The target is an FeS cluster biogenesis domain-containing protein from Actinomycetes.

Target sequence: MLAMTDAAAEAISALTSQDGQQAAGLRFAVREENESGAQLALSIAPAPEDGDQVLGTDSGARVFLEPQAATFLDDKVLDVQQDEQGQLNFAVMQQEG

Starting binder: SSAEKIIVVLIPKDKDGTINLRLMRADEEHAEEIFKLLRELQKKNKDNWEEVFEKIAEAMKTKSVEEFLKFLKELLKQ

Co-folded model of the target and the binder:
């Protein structure tokens, strides 16, 4: 199951609660997958699609994983960093467990 | 509602390594163009995708969306 750092959860909560969309989440979908790898699209979605894995935190962050994305991310950690311009940069890392 | 999309490029899980990928905020038109260009680059570079991917990931660290689109287009011409 995809894990999230506290920083990532807080950033996702902030992104998804803008413009009054309190139930919105960050949705991960696979755009391309082949022997060389996968490409994912991230978007702000008002609700999960049927079959999505739904992840949430006490901070109210919501993440929706398309089934293929849930499988791909099962052993990953989502983290976030803020650059000098104040832009959020997400990173995906391998879980050590 | 979809003002901006965020784009992430991931390496397959059977490659050993942690990758700090940058997400680009792009409107729907820019995001679709980026995904289209990435698809074309992957098709053209099937045998050397790992090398091409590293160039793309490095460019993503330093470029704006507009600069990144230009970079991908130039890379596709090579």
């Amino acid at each position: 199951m995809l894990a999230m750092t506290d920083a990532a959860a807080e950033a996702i909560s902030a992104l998804t609660s803008q413009d009054g969309q309190q139930a919105a989440g960050l949705r991960f979908a696979v755009r391309e997958e082949n022997e060389s790898g996968a490409q994912l699209a991230l978007s702000i979605a008002p609700a999960p699609e049927d079959g999505d894995q739904v992840l949430g935190t006490d901070s109210g962050a919501r993440v929706f994983l398309e089934p293929q994305a849930a499988t791909f991310l099962d052993d990953k950690v989502l983290d976030v960093q803020q650059d000098e311009q104040g832009q959020l940069n997400f990173a995906v890392m391998q879980q050590e467990g | 509602s979809s003002a901006e999309k965020i784009i992430v490029v991931l390496i397959p899980k059977d490659k050993d390594g942690t990758i700090n990928l940058r997400l680009m905020r792009a409107d729907e038109e820019h995001a679709e163009e980026i995904f289209k260009l990435l698809r074309e680059l992957q098709k053209k570079n099937k045998d050397n995708w790992e090398e091409v991917f590293e160039k793309i990931a490095e460019a993503m660290k330093t470029k704006s969306v507009e600069e990144f689109l230009k970079f991908l287009k130039e890379l596709l011409k090579q």

All structures and binding effects here are computed, and none has been tested experimentally.

Where does the binder swap Gln42→Asp land relative to the starting design, our baseline?

Result: On par, by prediction. In the binder's first helix, Gln42 hydrogen-bonds to the target's Asn34 and Gln39. The shorter Asp keeps Asn34 and trades Gln39 for Ser36. The pose shifts too, pairing the binder's first strand with the target through Ile7 and Val9 instead of Ile6 and Val8. With no net benefit, Gln42 stays.

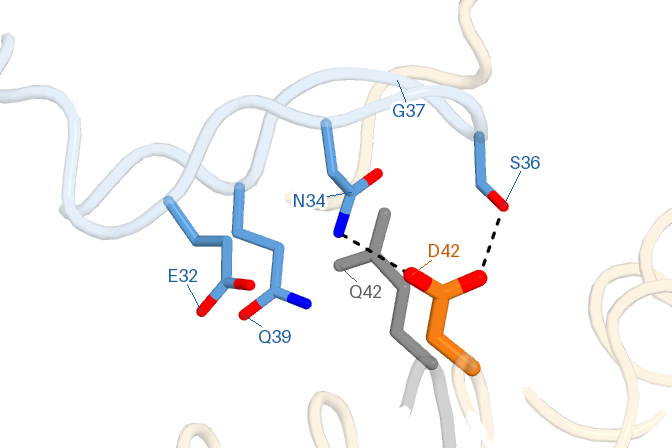
Gln42→Asp near the target's Asn34, Ser36 and Gln39, with the old side chain gray, the new one orange and target residues blue. Each close-up shows one of several predicted models, with close polar atoms joined by dashes; only those that persist from model to model count as bonds in the text.

Is Leu38→Gln, in the same helix, favourable or unfavourable for binding?

Result: Neither; it is predicted to be neutral. Leu38 rests against the target's Gln39, which the polar replacement only grazes. Binder Val8 gains contact with target Leu40, perhaps compensating. The baseline keeps Leu38.

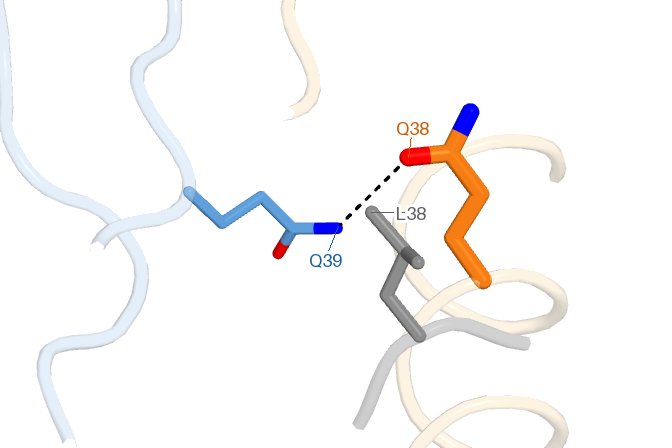
Leu38→Gln beside the target's Gln39.

Could you tell me whether Phe35→Trp loses or gains affinity?

Result: It loses predicted affinity. From the first helix, Phe35 lies against the target's Arg31, Leu40 and Ala41. Trp yields no reliable pose, so its contacts are unknown, but its larger double ring may not fit there.

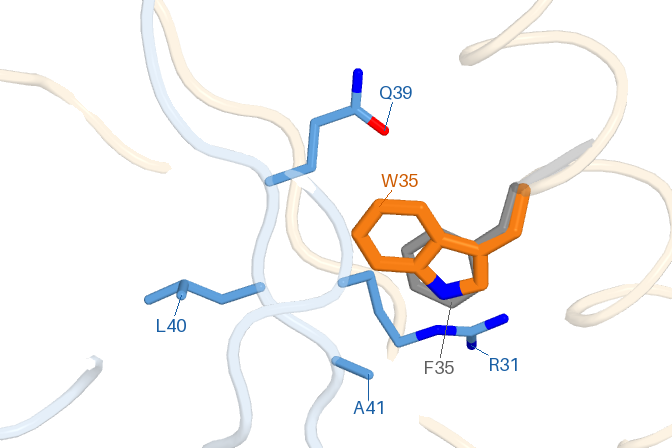
Phe35→Trp laid onto the earlier pose, with target Arg31, Gln39, Leu40 and Ala41.

True or false: would Phe35→Leu boost affinity?

Result: False; predicted affinity goes down. Leu is hydrophobic too, but smaller and branched, and again the binder cannot be placed with confidence. Since both a larger and a smaller side chain fare worse, this patch seems to suit Phe's size and flat shape. Phe35 stays.

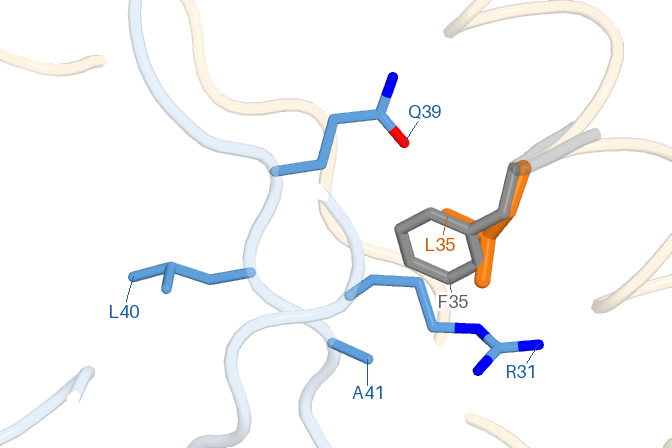
Phe35→Leu with target Arg31, Gln39, Leu40 and Ala41.

Would the Glu4→Lys variant bind less well than the baseline?

Result: No, it is predicted to bind better. Glu4, in the loop before the first strand, has no lasting target contact, and Lys merely brushes the target's Ser43. The pose shifts, however. Backbone hydrogen bonds to target Leu42 and Leu40 pass from binder Ile6 and Val8 to Ile7 and Val9, while Ile6 moves from target Leu42 to Ala41.

Round one shows the same change of pairing without a gain, so that alone is an incomplete explanation. Reversing the charge may help, since the target is acidic overall. Lys4 joins the baseline.

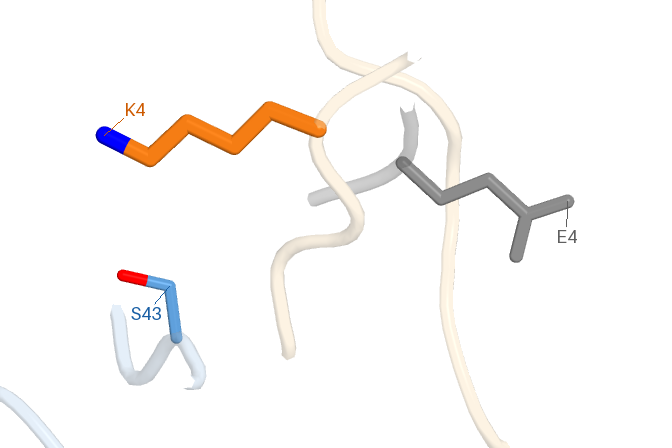
Glu4→Lys near target Ser43, with the old binder laid onto the new pose.

Where does Trp49→Gln land relative to this baseline?

Result: Far below it, by prediction. Trp49, in the second helix, leans on the target's loop residue Ser36, and Gln leaves no dependable pose. The broad ring may both cover that loop and support the binder's own fold, jobs a slim polar chain would do poorly.

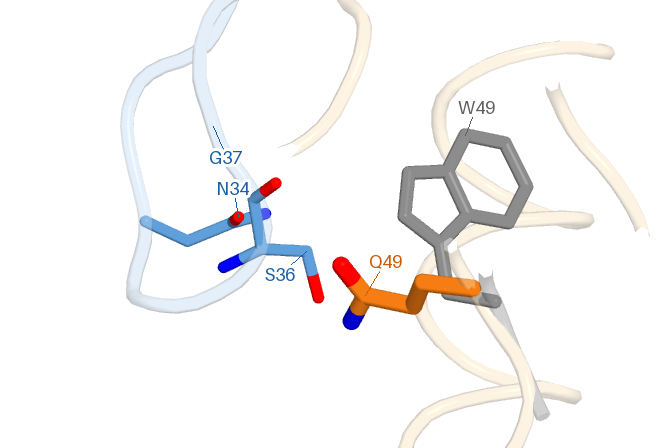
Trp49→Gln laid onto the earlier pose, with target Asn34, Ser36 and Gly37.

Is Ile11→Leu favourable or unfavourable?

Result: Strongly unfavourable in the prediction. Ile11, on the first strand, forms a backbone hydrogen bond with target Ala38 and nestles against Leu40 and Phe72. With Leu, the pose becomes uncertain. The two are the same size, but Ile branches nearer the backbone, which generally favours strands and may fit this hydrophobic patch better.

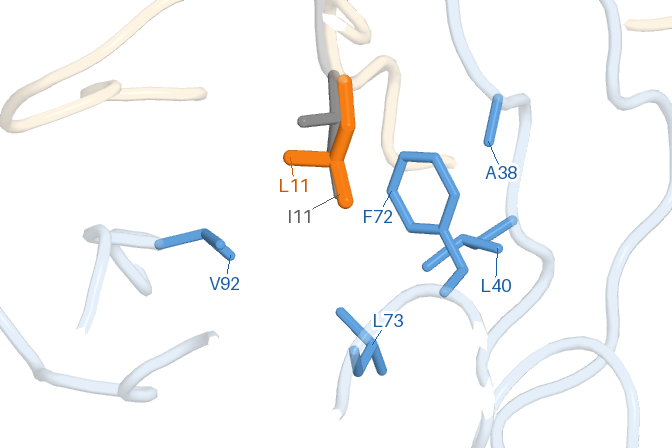
Ile11→Leu among target Ala38, Leu40, Phe72, Leu73 and Val92.

Does Val8→Leu, on the same strand, lose or gain affinity?

Result: It loses predicted affinity. Both side chains only skim the target's Leu40, so the contacts don't explain the drop. Leu's weaker preference for strands is one possible cause.

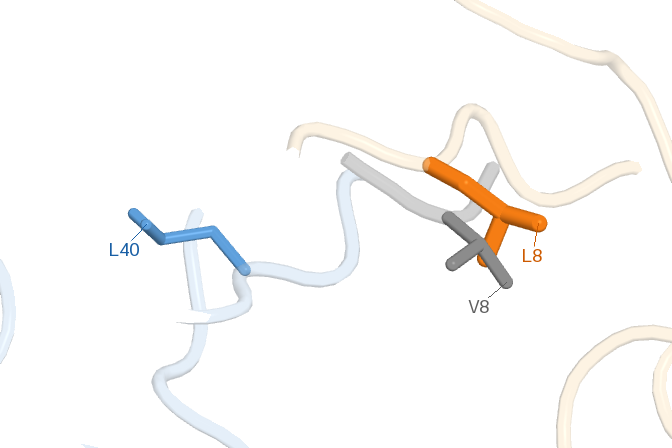
Val8→Leu beside target Leu40.

True or false: would Leu38→Ala raise affinity?

Result: False; predicted affinity falls steeply. Leu38 presses on the target's Gln39, whereas Ala gives no trustworthy pose. Gln was tolerated here on the starting design, so the trouble is probably lost bulk more than lost hydrophobicity.

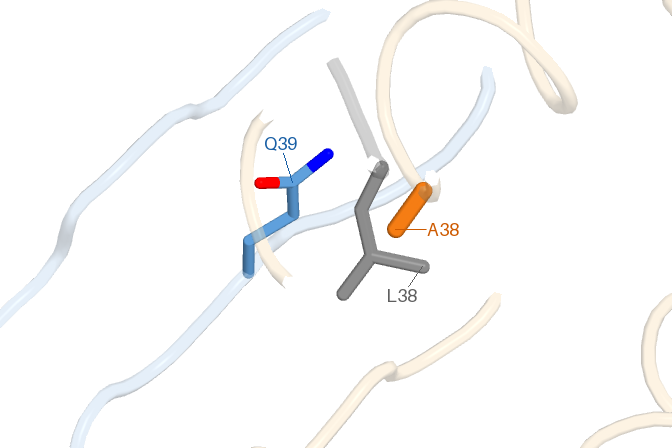
Leu38→Ala beside target Gln39.

Would Ile7→Val bind less well than the baseline?

Result: Yes, it is expected to bind less well. Both residues make the first strand's backbone hydrogen bond to target Leu42, and both touch its side chain. Val is one carbon shorter and may bury less surface, though the contacts show no difference. Ile7 stays.

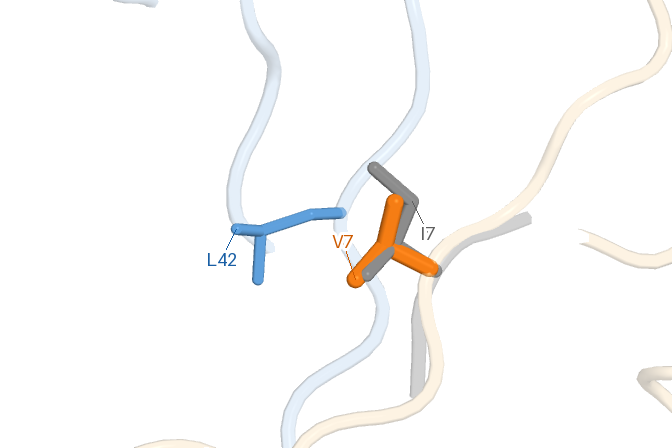
Ile7→Val against target Leu42.

Where does Leu23→Gln land relative to the baseline?

Result: Above it, by prediction. In the current pose, Leu23 on the second strand has no consistent target partner. Gln rests against the target's Asn89 and hydrogen-bonds to the backbone of Phe90, while binder Leu21 gains contact with target Ala91. An amide can satisfy an exposed backbone group as Leu cannot, which plausibly explains the gain. Gln23 is carried forward alongside Lys4.

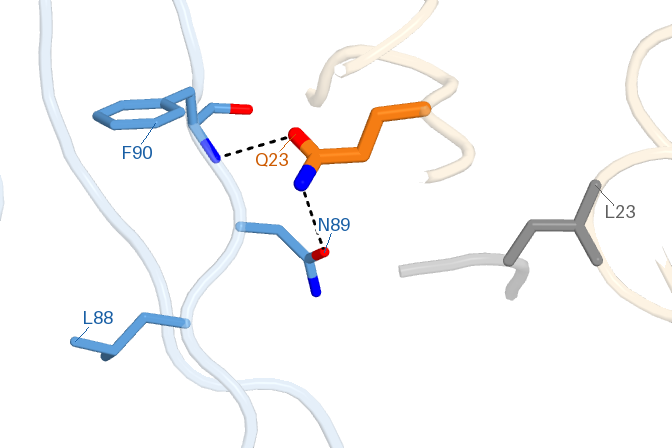
Leu23→Gln with target Leu88, Asn89 and Phe90, the old binder laid onto the new pose.

Is Leu38→Lys favourable or unfavourable?

Result: Strongly unfavourable, as modelled. Lys still lies against the target's Gln39, but contacts elsewhere give way. Binder Ile19 and Leu21 lose their backbone hydrogen bonds to target Val92 and Phe90, and binder Phe35 leaves target Leu40. Taken with Gln and Ala, this suggests position 38 needs a medium-sized, uncharged side chain.

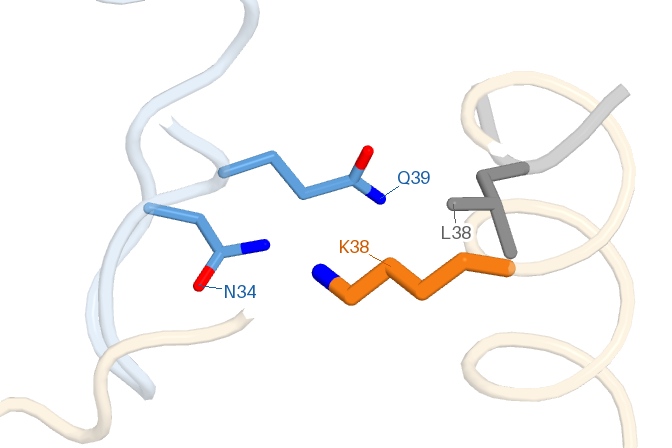
Leu38→Lys near target Asn34 and Gln39.

Could you tell me whether Glu32→Asp loses or gains affinity?

Result: Neither gain nor loss is predicted. From the first helix, both acids form a salt bridge with the target's Arg31, so charge seems to matter more than reach. The baseline keeps Glu32.

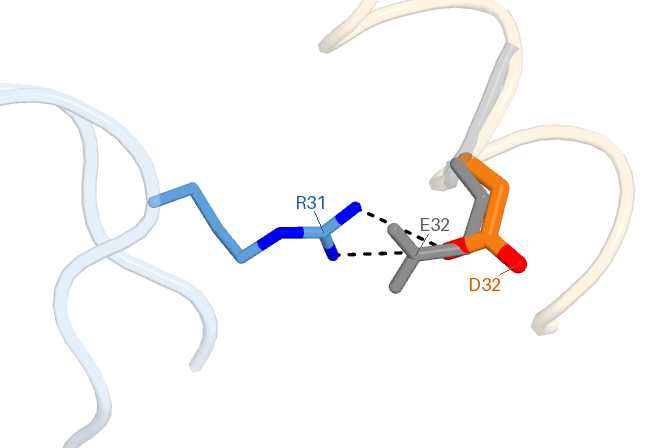
Glu32→Asp beside target Arg31.

True or false: would Lys13→Leu boost affinity?

Result: False; predicted affinity drops sharply. Lys13, in the loop after the first strand, lies against target Ser36 and shares a backbone hydrogen bond with it. Leu holds no steady contact, the pose shifts, and binder Leu21 loses its backbone bond to target Phe90. Leu has the same backbone groups as Lys, so the hydrophobic side chain probably acts by repositioning the loop.

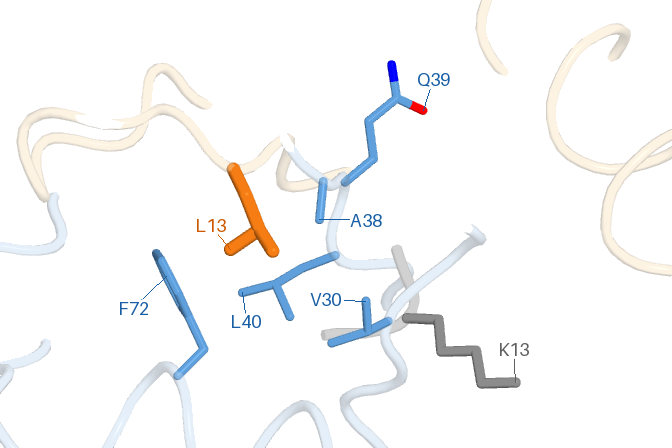
Lys13→Leu with target Val30, Ala38, Gln39, Leu40 and Phe72, the old binder laid onto the new pose.

Would Leu10→Ser bind less well than the baseline?

Result: Yes, much less well, by prediction. Leu10, on the first strand, sits against the target's Gln39, and with Ser no convincing pose emerges. A small polar group likely leaves too little surface to cover Gln39 or support the strand.

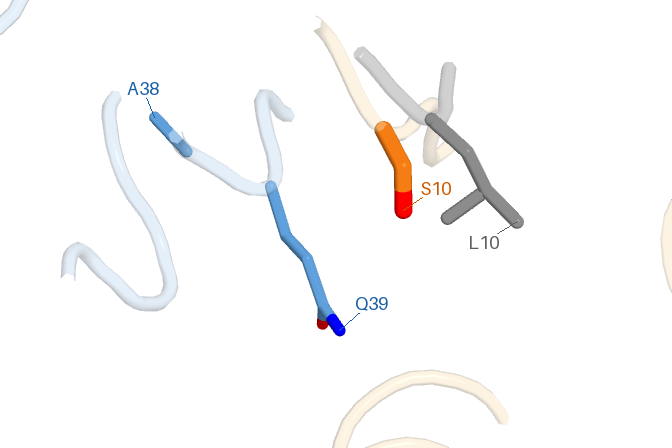
Leu10→Ser near target Ala38 and Gln39.

Where does Leu10→Glu land?

Result: Far below the baseline in predicted binding. Glu is closer to Leu in size and could in principle hydrogen-bond to target Gln39, yet its pose is also unresolved. Together, the two swaps suggest that this position needs hydrophobic bulk, even opposite a polar residue. Leu10 stays.

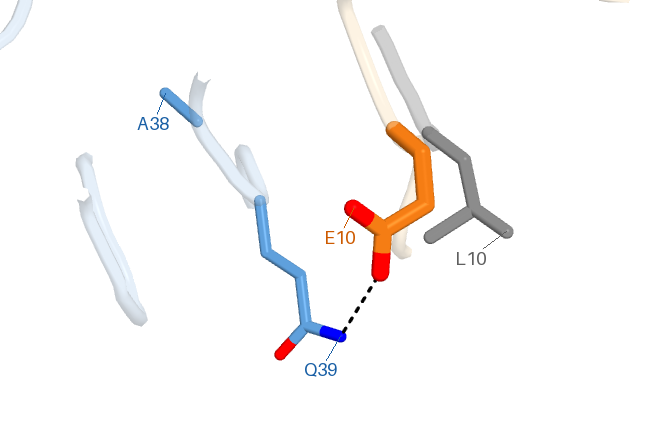
Leu10→Glu near target Ala38 and Gln39.

Is Leu21→Asn favourable or unfavourable?

Result: Favourable, by prediction. Leu21, in a loop before the second strand, makes a backbone hydrogen bond to target Phe90 and contacts Phe90, Ala91 and Val92. Asn gives up that bond and only grazes Phe90 and Ala91.

Elsewhere, binder Ile7 reaches target Phe90, Ile11 reaches target Val92 and Glu50 meets target Ser36, though binder Val9 leaves target Leu40's side chain. Removing Leu may let the first strand settle against the hydrophobic surface it had occupied. Asn21 is kept.

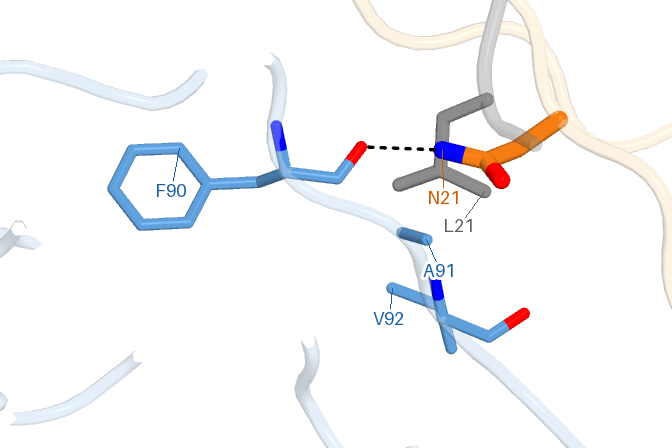
Leu21→Asn with target Phe90, Ala91 and Val92.

The best design combines Glu4→Lys, Leu23→Gln and Leu21→Asn. It has a confidently modelled interface and is predicted to bind far better than the start.

Final binder: SSAKKIIVVLIPKDKDGTINNRQMRADEEHAEEIFKLLRELQKKNKDNWEEVFEKIAEAMKTKSVEEFLKFLKELLKQ

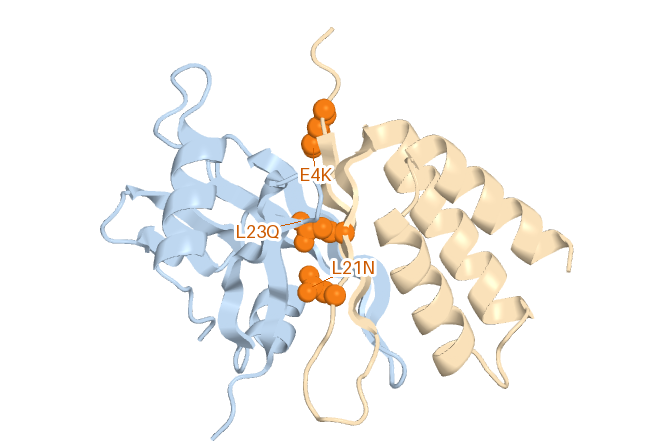
The final complex, with the target pale blue, the binder pale orange and the side chains that differ from the start as orange spheres.

So what does this target want? The predictions favour a binder strand whose positions 7, 9 and 11 pair with the backbone of target Leu42, Leu40 and Ala38, with Lys13 extending the pairing to Ser36. Hydrophobic side chains that branch near the backbone suit this strand: Ile at 7 and 11, covering target Leu40, Leu42, Phe72, Phe90 and Val92, and Val at 8.

Around the target's Gln39, they favour binder Leu10, Phe35 and a medium-sized, uncharged residue at 38. An acid of either length at 32 meets target Arg31, and Trp49 is worth keeping. At the margins, the preferred residues are polar: Lys at 4, Asn at 21 and Gln at 23, the last bonding to the target's Phe90 backbone.

The predictions argue against small or charged residues at 10 and 38, resizing Phe35, shortening Ile7, Gln at 49, and Leu at 8, 11 or 13, however conservative some of those swaps look.